# Substitutions in a minibinder against a Shewanella acetyltransferase-like protein

The starting design was a helical minibinder of 91 residues, modelled against an acetyltransferase-like protein from Shewanella.

Target sequence: MLTESSCDLSPHPVLTLRVIQQNEKQTMTQETILHQADQQRFVLSIAGHDAVLEYQRQGDKVDFVRTFVPDPLRGQGVAGRLVRHGLEWAKSQQLAISASCWYVQKFL

Starting binder sequence: SEEARRRLRRLYRKVLRLYRKMRRVLRKARRGEMSVRRLSRFFARFTAIFSVYADEYMELPISSEESERLMQRTSRVKMRLKAILRRLRSQ

Predicted complex (target, then binder):
């Protein structure tokens, strides 16, 4: 069950059912990077496949430890999207950034 | 597909050549046989080339454990070279 209301795409209040039904047919699946802070990872789900960026945070330090993109999602820029998102987050939190993951390291 | 596997094999060979060159430079740097200027130039070149290969790898529709291990080993050699270079620059 989705708990993120921004991905709901239920723009159909009761009174607009007649108009919004055409818009719903054209609504794409929301492919938003989810930050699961309790699991220390960022997840991007596309067509039932999950790509993840994992980190370990201790105080004001963060180490990005693993980038995983399943084969069906490869070649679509997914890893780069995840890493840039995670690094922007870490910067916004004023964390000292390190990366043991080889892929994240190339961005540093 | 067969095309993807062929591309992966070609890329693997390119990364392996890079890795071996980086290992040679690392050994010389550890023995004190590398000037800061030379090491800086090698490091910049290695970083640029590895970035191209890393992007090429992530664009492929397939992966392999051996390629992942090679990328990781190569990245670690790069990090070791960076550490030596930082030490030399701080002297």
């Amino acid at each position: 069950m989705l708990t993120e209301s921004s991905c709901d795409l239920s723009p159909h209040p009761v009174l607009t059912l007649r108009v919004i039904q055409q818009n719903e047919k054209q609504t794409m699946t929301q492919e938003t990077i989810l930050h699961q802070a309790d699991q220390q990872r960022f997840v991007l789900s596309i067509a039932g496949h999950d790509a993840v960026l994992e980190y370990q945070r201790q105080g004001d330090k963060v180490d990005f430890v693993r980038t995983f993109v399943p084969d069906p999602l490869r070649g679509q820029g997914v890893a780069g999207r995840l890493v840039r998102h995670g690094l922007e987050w870490a910067k916004s939190q004023q964390l000292a950034i390190s990366a043991s993951c080889w892929y994240v390291q190339k961005f540093l | 597909s067969e095309e993807a596997r062929r591309r992966l094999r070609r890329l693997y060979r390119k990364v392996l050549r890079l890795y071996r060159k980086m290992r040679r430079v690392l050994r010389k740097a550890r023995r004190g046989e590398m000037s800061v200027r030379r090491l800086s130039r090698f490091f910049a070149r290695f970083t640029a080339i590895f970035s191209v290969y890393a992007d090429e790898y992530m664009e492929l529709p397939i992966s392999s454990e051996e390629s992942e291990r090679l990328m990781q080993r190569t990245s670690r050699v790069k990090m070791r070279l960076k550490a030596i270079l930082r030490r030399l620059r701080s002297q």

The binder's second and third helices met around target W102, which lay against binder F50, A54, Y57, M58, M71, Q72 and S75. The loop joining these helices hydrogen-bonded to target D71 and R74, and binder D55 formed a salt bridge with target K106. All structures and binding effects here are computed estimates that experiments would have to confirm.

## F50→Y

Binder F50, in the second helix, rested on target W102. Once F50→Y was introduced, the predicted interaction weakened, and the mutant was dropped. Tyrosine only grazed W102, and binder Y57 and S63 lost their packing against target R74. The added hydroxyl may have been awkward to accommodate beside the tryptophan.

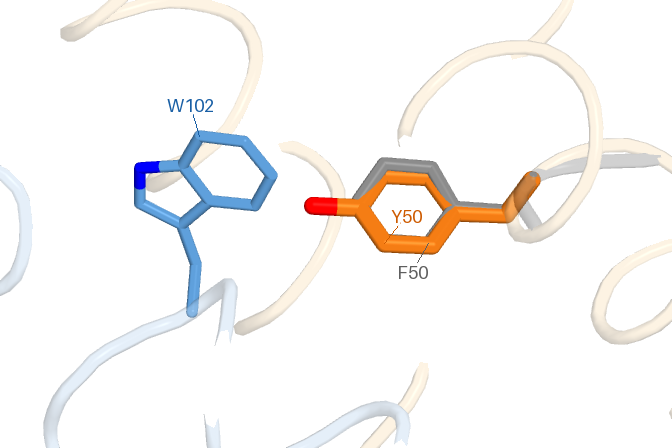
F50→Y beside target W102, with the old side chain in gray, the new one in orange and target residues in blue. Throughout, dashed lines are the polar contacts of just the one model drawn; the text goes by what most predictions agree on, which may be fewer bonds.

## E59→D

Binder E59, at the end of the second helix, brushed target G75. In the E59→D mutant, the predicted hold on the target was about the same, so E59 stayed. Aspartate made equally light contact, suggesting that the acid's length mattered little in this pose.

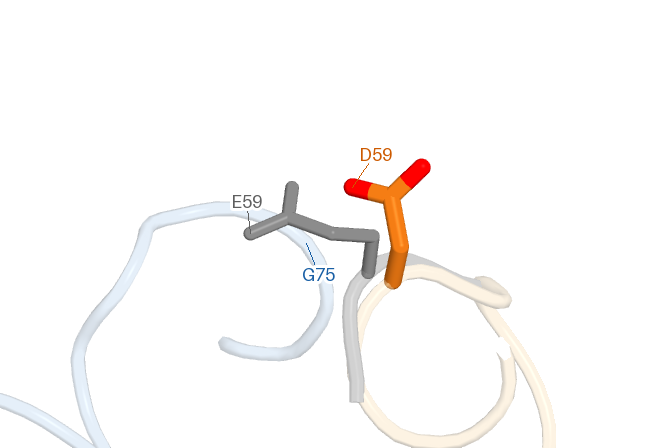
E59→D near target G75.

## D55→P

Binder D55, in the second helix, paired its charge with target K106. With D55→P, predicted affinity worsened sharply, and the mutant was discarded. No reliable binding pose emerged. Proline has neither a charge nor a backbone NH, so it probably both removed the salt bridge and distorted the helix.

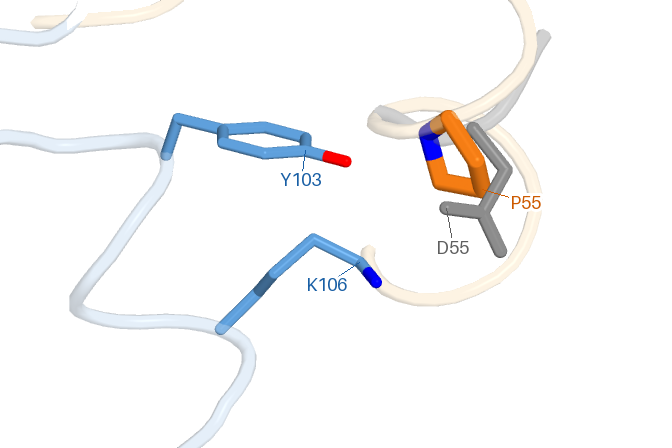
D55→P with target Y103 and K106.

## E59→V/M79→L

Binder E59 lightly touched target G75, while binder M79, in the third helix, lay against target Q105. Given E59→V/M79→L, the model expected diminished binding, and neither was kept. Leucine still met Q105, but valine had no consistent contact, and binder Y57 came off target R74. Valine's poor fit to helices may have contributed, though the two effects could not be separated.

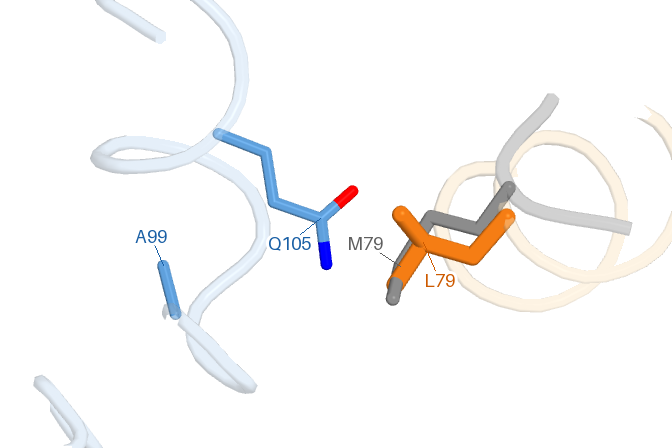
M79→L near target A99 and Q105.

## S67→Q

Binder S67, early in the third helix, had no consistent contact with the target. With S67→Q included, the binder was predicted to outbind the starting design, and this mutant became the best design so far. Glutamine made no lasting contact either, so contacts did not explain the gain. Its greater preference for helices might have steadied this segment.

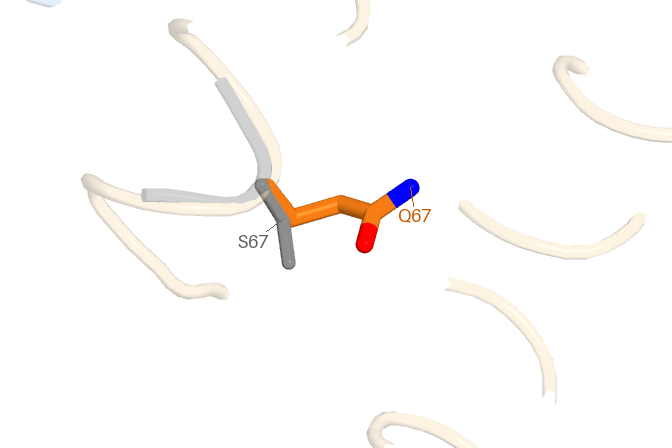
S67→Q, with no target residue near enough to be drawn.

## Y57→A

Binder Y57, in the second helix, lay against target R74 and W102 and shared a hydrogen bond with R74 involving the backbone. On modelling, Y57→A seemed to help binding, and it was carried forward with Q67.

Alanine kept only the W102 contact, and the pose shifted. Binder F50 moved from target W102 to Q105 and K106, and binder S51 also reached K106. Hydrogen bonds from binder M58 to target G75 and from binder S63 to target D71 disappeared. Removing the bulky ring apparently let the helix settle into a better position.

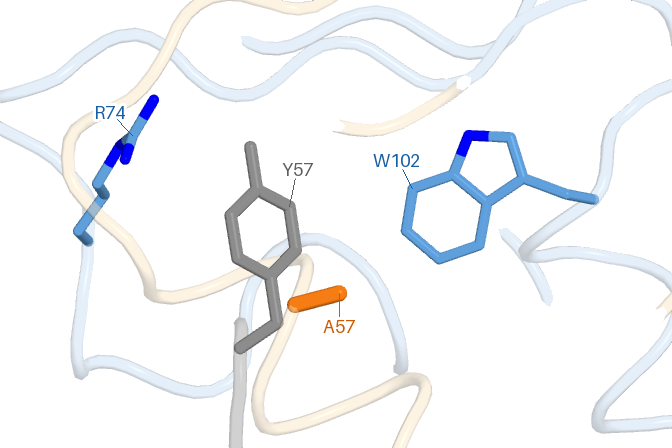
Y57→A with target R74 and W102.

## D55→F/E68→W

Binder D55 now hydrogen-bonded to target Y103 as well as pairing with K106, and binder E68, in the third helix, leaned on target W102. Once D55→F/E68→W was introduced, the predicted interaction weakened greatly, and both were rejected. The complex had no dependable pose. Replacing two acids with large aromatics removed the salt bridge and may have crowded the site, but either could have been responsible.

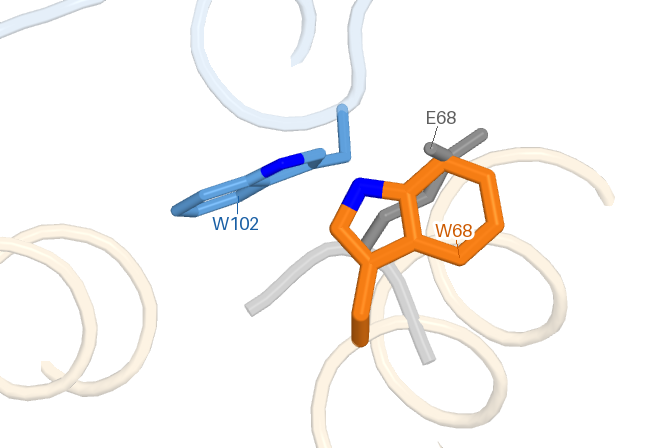
E68→W beside target W102.

## Q72→N

Binder Q72, in the third helix, hydrogen-bonded to the backbone of target S100. In the Q72→N mutant, the computed hold was essentially unchanged, and Q72 was retained. The shorter amide lost that bond and only skimmed target W102, while binder E68 stopped packing there. Those contacts appeared dispensable in this design.

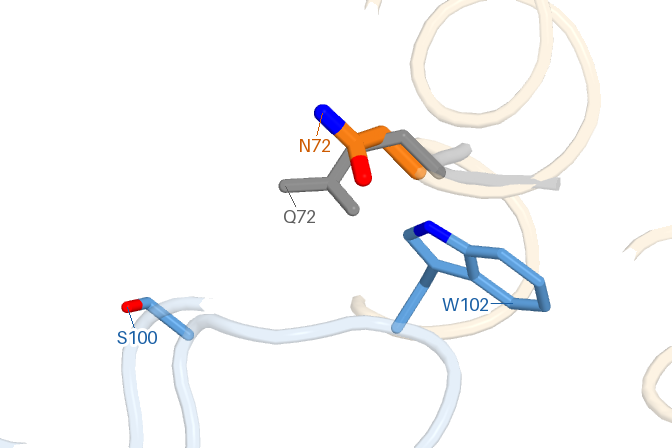
Q72→N near target S100 and W102.

## E59→F

In the best design so far, binder E59 hydrogen-bonded to the backbone of target G75. With E59→F, predicted affinity fell steeply, and the mutant was set aside. Phenylalanine hardly reached G75 and the pose moved, separating binder F50 from target Q105, binder S51 from target K106, and binder M58 from target T67. An exposed loop backbone probably suited a polar partner better than a ring unable to make that bond.

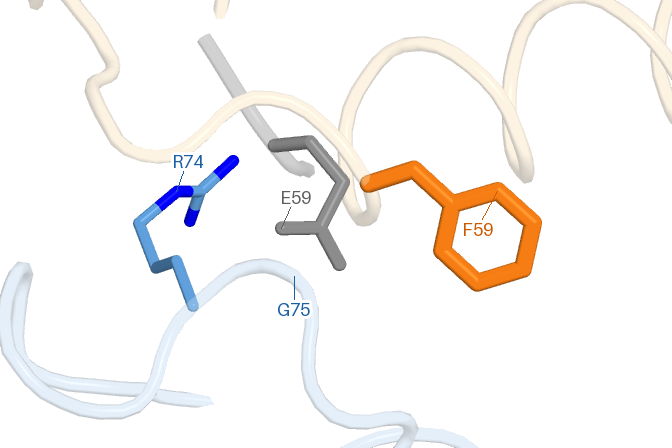
E59→F near target R74 and G75.

## I62→K

Binder I62, in the connecting loop, shared a hydrogen bond with target R74 involving the backbone. Given I62→K, the model expected much poorer binding, so I62 stayed.

Lysine merely brushed target D71 and R74. In the shifted pose, binder S51 traded packing for a hydrogen bond with target K106, binder E68 bonded to target W102, and binder M79 met target Q105. However, binder F50 left Q105, and binder E59 lost its bond to target G75. Isoleucine may have held the loop in shape, and a positive charge near R74 may have been unfavorable.

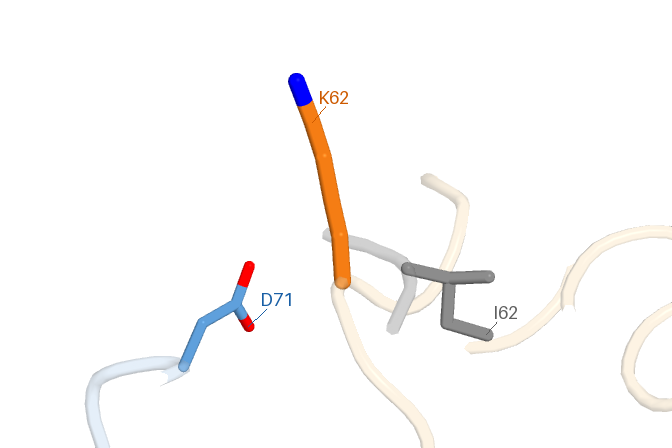
I62→K near target D71.

## E59→D/M79→A

Binder E59 bonded to the backbone of target G75, and binder M79 only just reached target Q105. With E59→D/M79→A included, the binder was predicted to outperform the best design so far, and both joined Q67 and A57. Aspartate preserved the bond and alanine remained marginal to Q105, so these contacts offered no clear explanation. E59→D alone had been neutral, but that was before the pose shifted, so neither substitution could take sole credit.

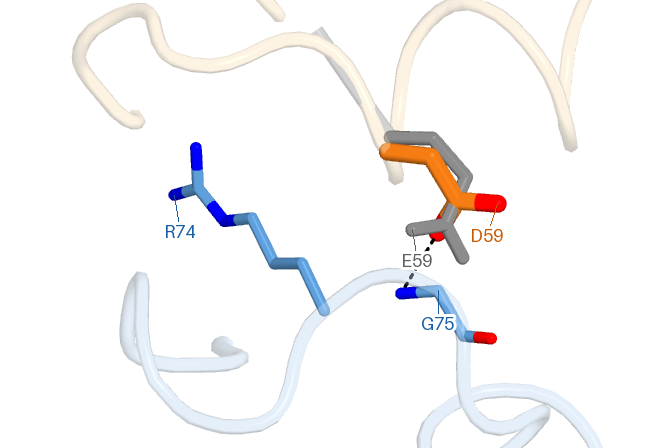
E59→D near target R74 and G75.

## S75→V

Binder S75, in the third helix, sat against target W102 and Q105. In the model, S75→V seemed to hurt binding, and it was not adopted. Valine kept both contacts, but binder A54 left target W102, binder Q72 lost its bond to target S100, and binder K82 no longer packed against target L108. The branched side chain may have nudged the surfaces apart.

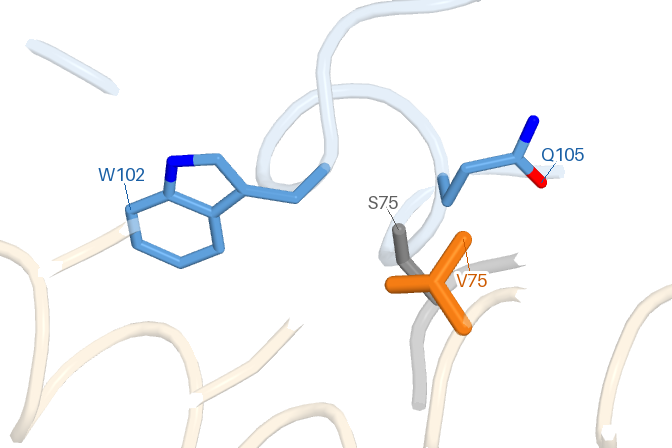
S75→V against target W102 and Q105.

## A54→Q

Binder A54, in the second helix, nestled among target W102, Y103 and K106. Once A54→Q was introduced, the predicted interaction became far weaker, and alanine was retained. The model could not place the binder with confidence. A space fitted to a methyl group probably had no room for a long polar side chain.

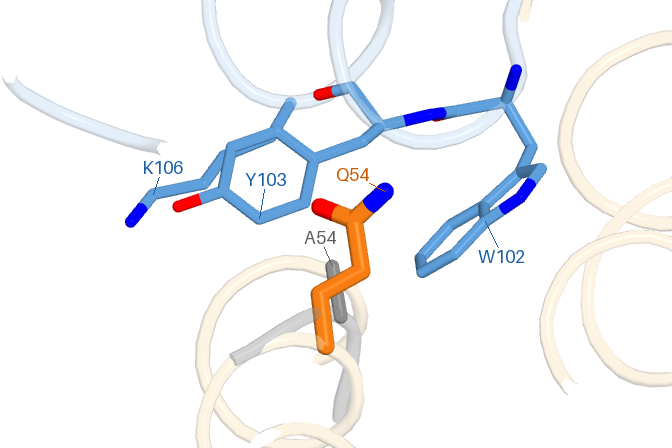
A54→Q among target W102, Y103 and K106.

## M71→K

Binder M71, in the third helix, lay against target W102. In the M71→K mutant, the predicted hold was much weaker, and the substitution was abandoned. No trustworthy pose was found. Lysine resembles methionine in length, but it likely forced a charge into a sheltered, nonpolar spot.

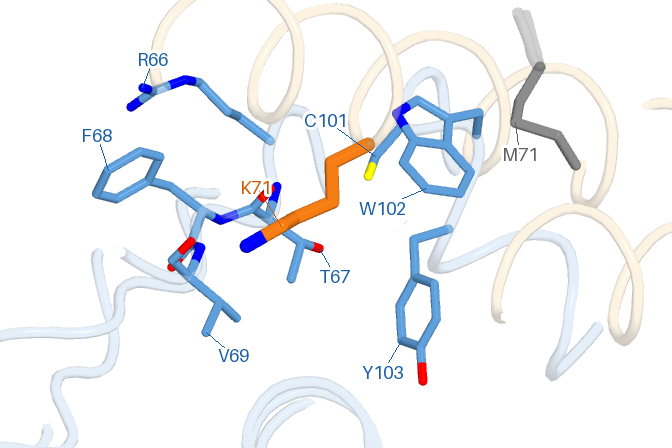
M71→K with nearby target residues, including F68, V69, W102 and Y103.

## D55→E

Binder D55 hydrogen-bonded to target Y103 and both packed and formed a salt bridge with K106. With D55→E, predicted affinity was roughly maintained, and D55 stayed. Glutamate preserved both polar interactions and packed against Y103, which binder A54 stopped doing. Alongside the proline and phenylalanine mutants, this suggested that the acid mattered more than its length.

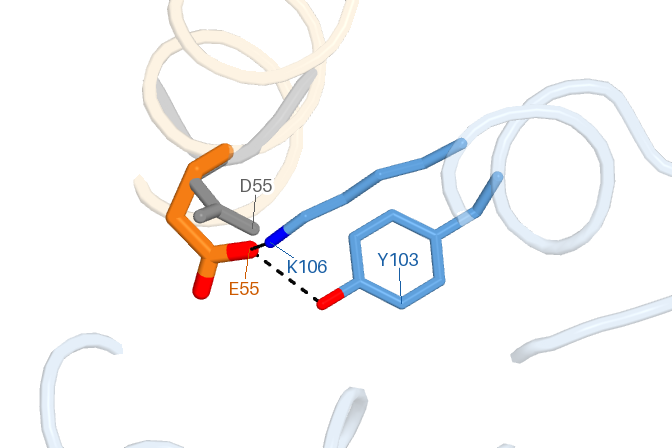
D55→E with target Y103 and K106.

## E3→I/M58→F

Binder E3, in the first helix, had no regular target contact, whereas binder M58, in the second, fitted among target T67, V69, A79, W102 and Y103. Given E3→I/M58→F, the model expected greatly diminished binding, and neither was kept.

I3 stayed clear of the target, and F58 kept all those partners except T67. Binder A54 left target Y103, and hydrogen bonds from binder D59 to target G75 and from binder I62 to target R74 were lost. A rigid ring fitting less well than flexible methionine was the likelier cause, though it was not tested alone.

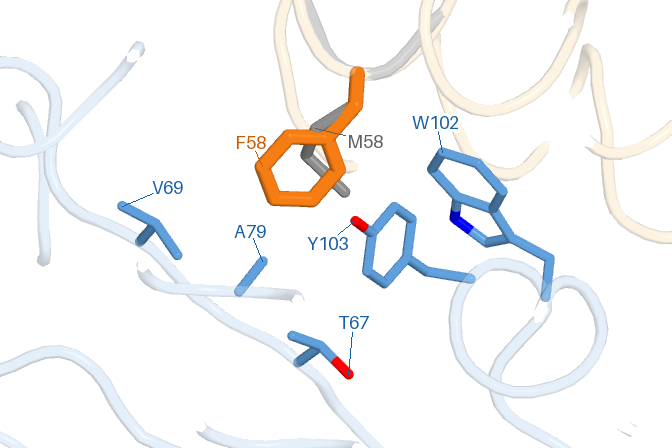
M58→F among target T67, V69, A79, W102 and Y103.

## The final design and what the target favors

The best design overall carried Y57→A/E59→D/S67→Q/M79→A. It had a confidently modelled interface and was predicted to bind far better than the start.

Final binder sequence: SEEARRRLRRLYRKVLRLYRKMRRVLRKARRGEMSVRRLSRFFARFTAIFSVYADEAMDLPISSEEQERLMQRTSRVKARLKAILRRLRSQ

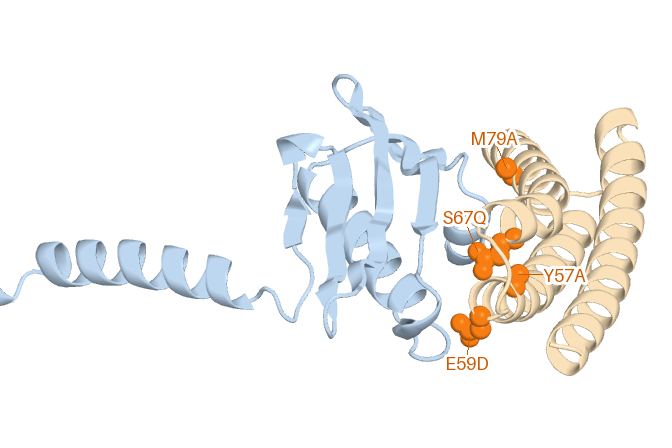
The final complex, with the target in pale blue, the binder in pale orange and side chains that differ from the start as orange spheres.

The predictions favor a close fit around target W102, with small binder residues at 54, 57 and 75 and flexible, nonpolar methionines at 58 and 71. Binder Q67 and E68 also touch W102 in the final pose, while binder F50 rests on target Q105 and K106.

Around this core, they favor an acid of either length at binder 55 for target Y103 and K106, an acid at binder 59 for the backbone of target G75, and isoleucine at binder 62 in the loop that bonds to target R74. Binder 72 tolerates either amide, and binder 79 does not appear to need a large side chain.

The changes they disfavor in the binder are added bulk at 54 or 75, tyrosine at 50 (tried only in the starting pose), proline at 55, a hydrophobic residue at 59, and lysine at 62 or 71. Aromatics at 55, 58 and 68 also look risky, although each was tried only in a pair.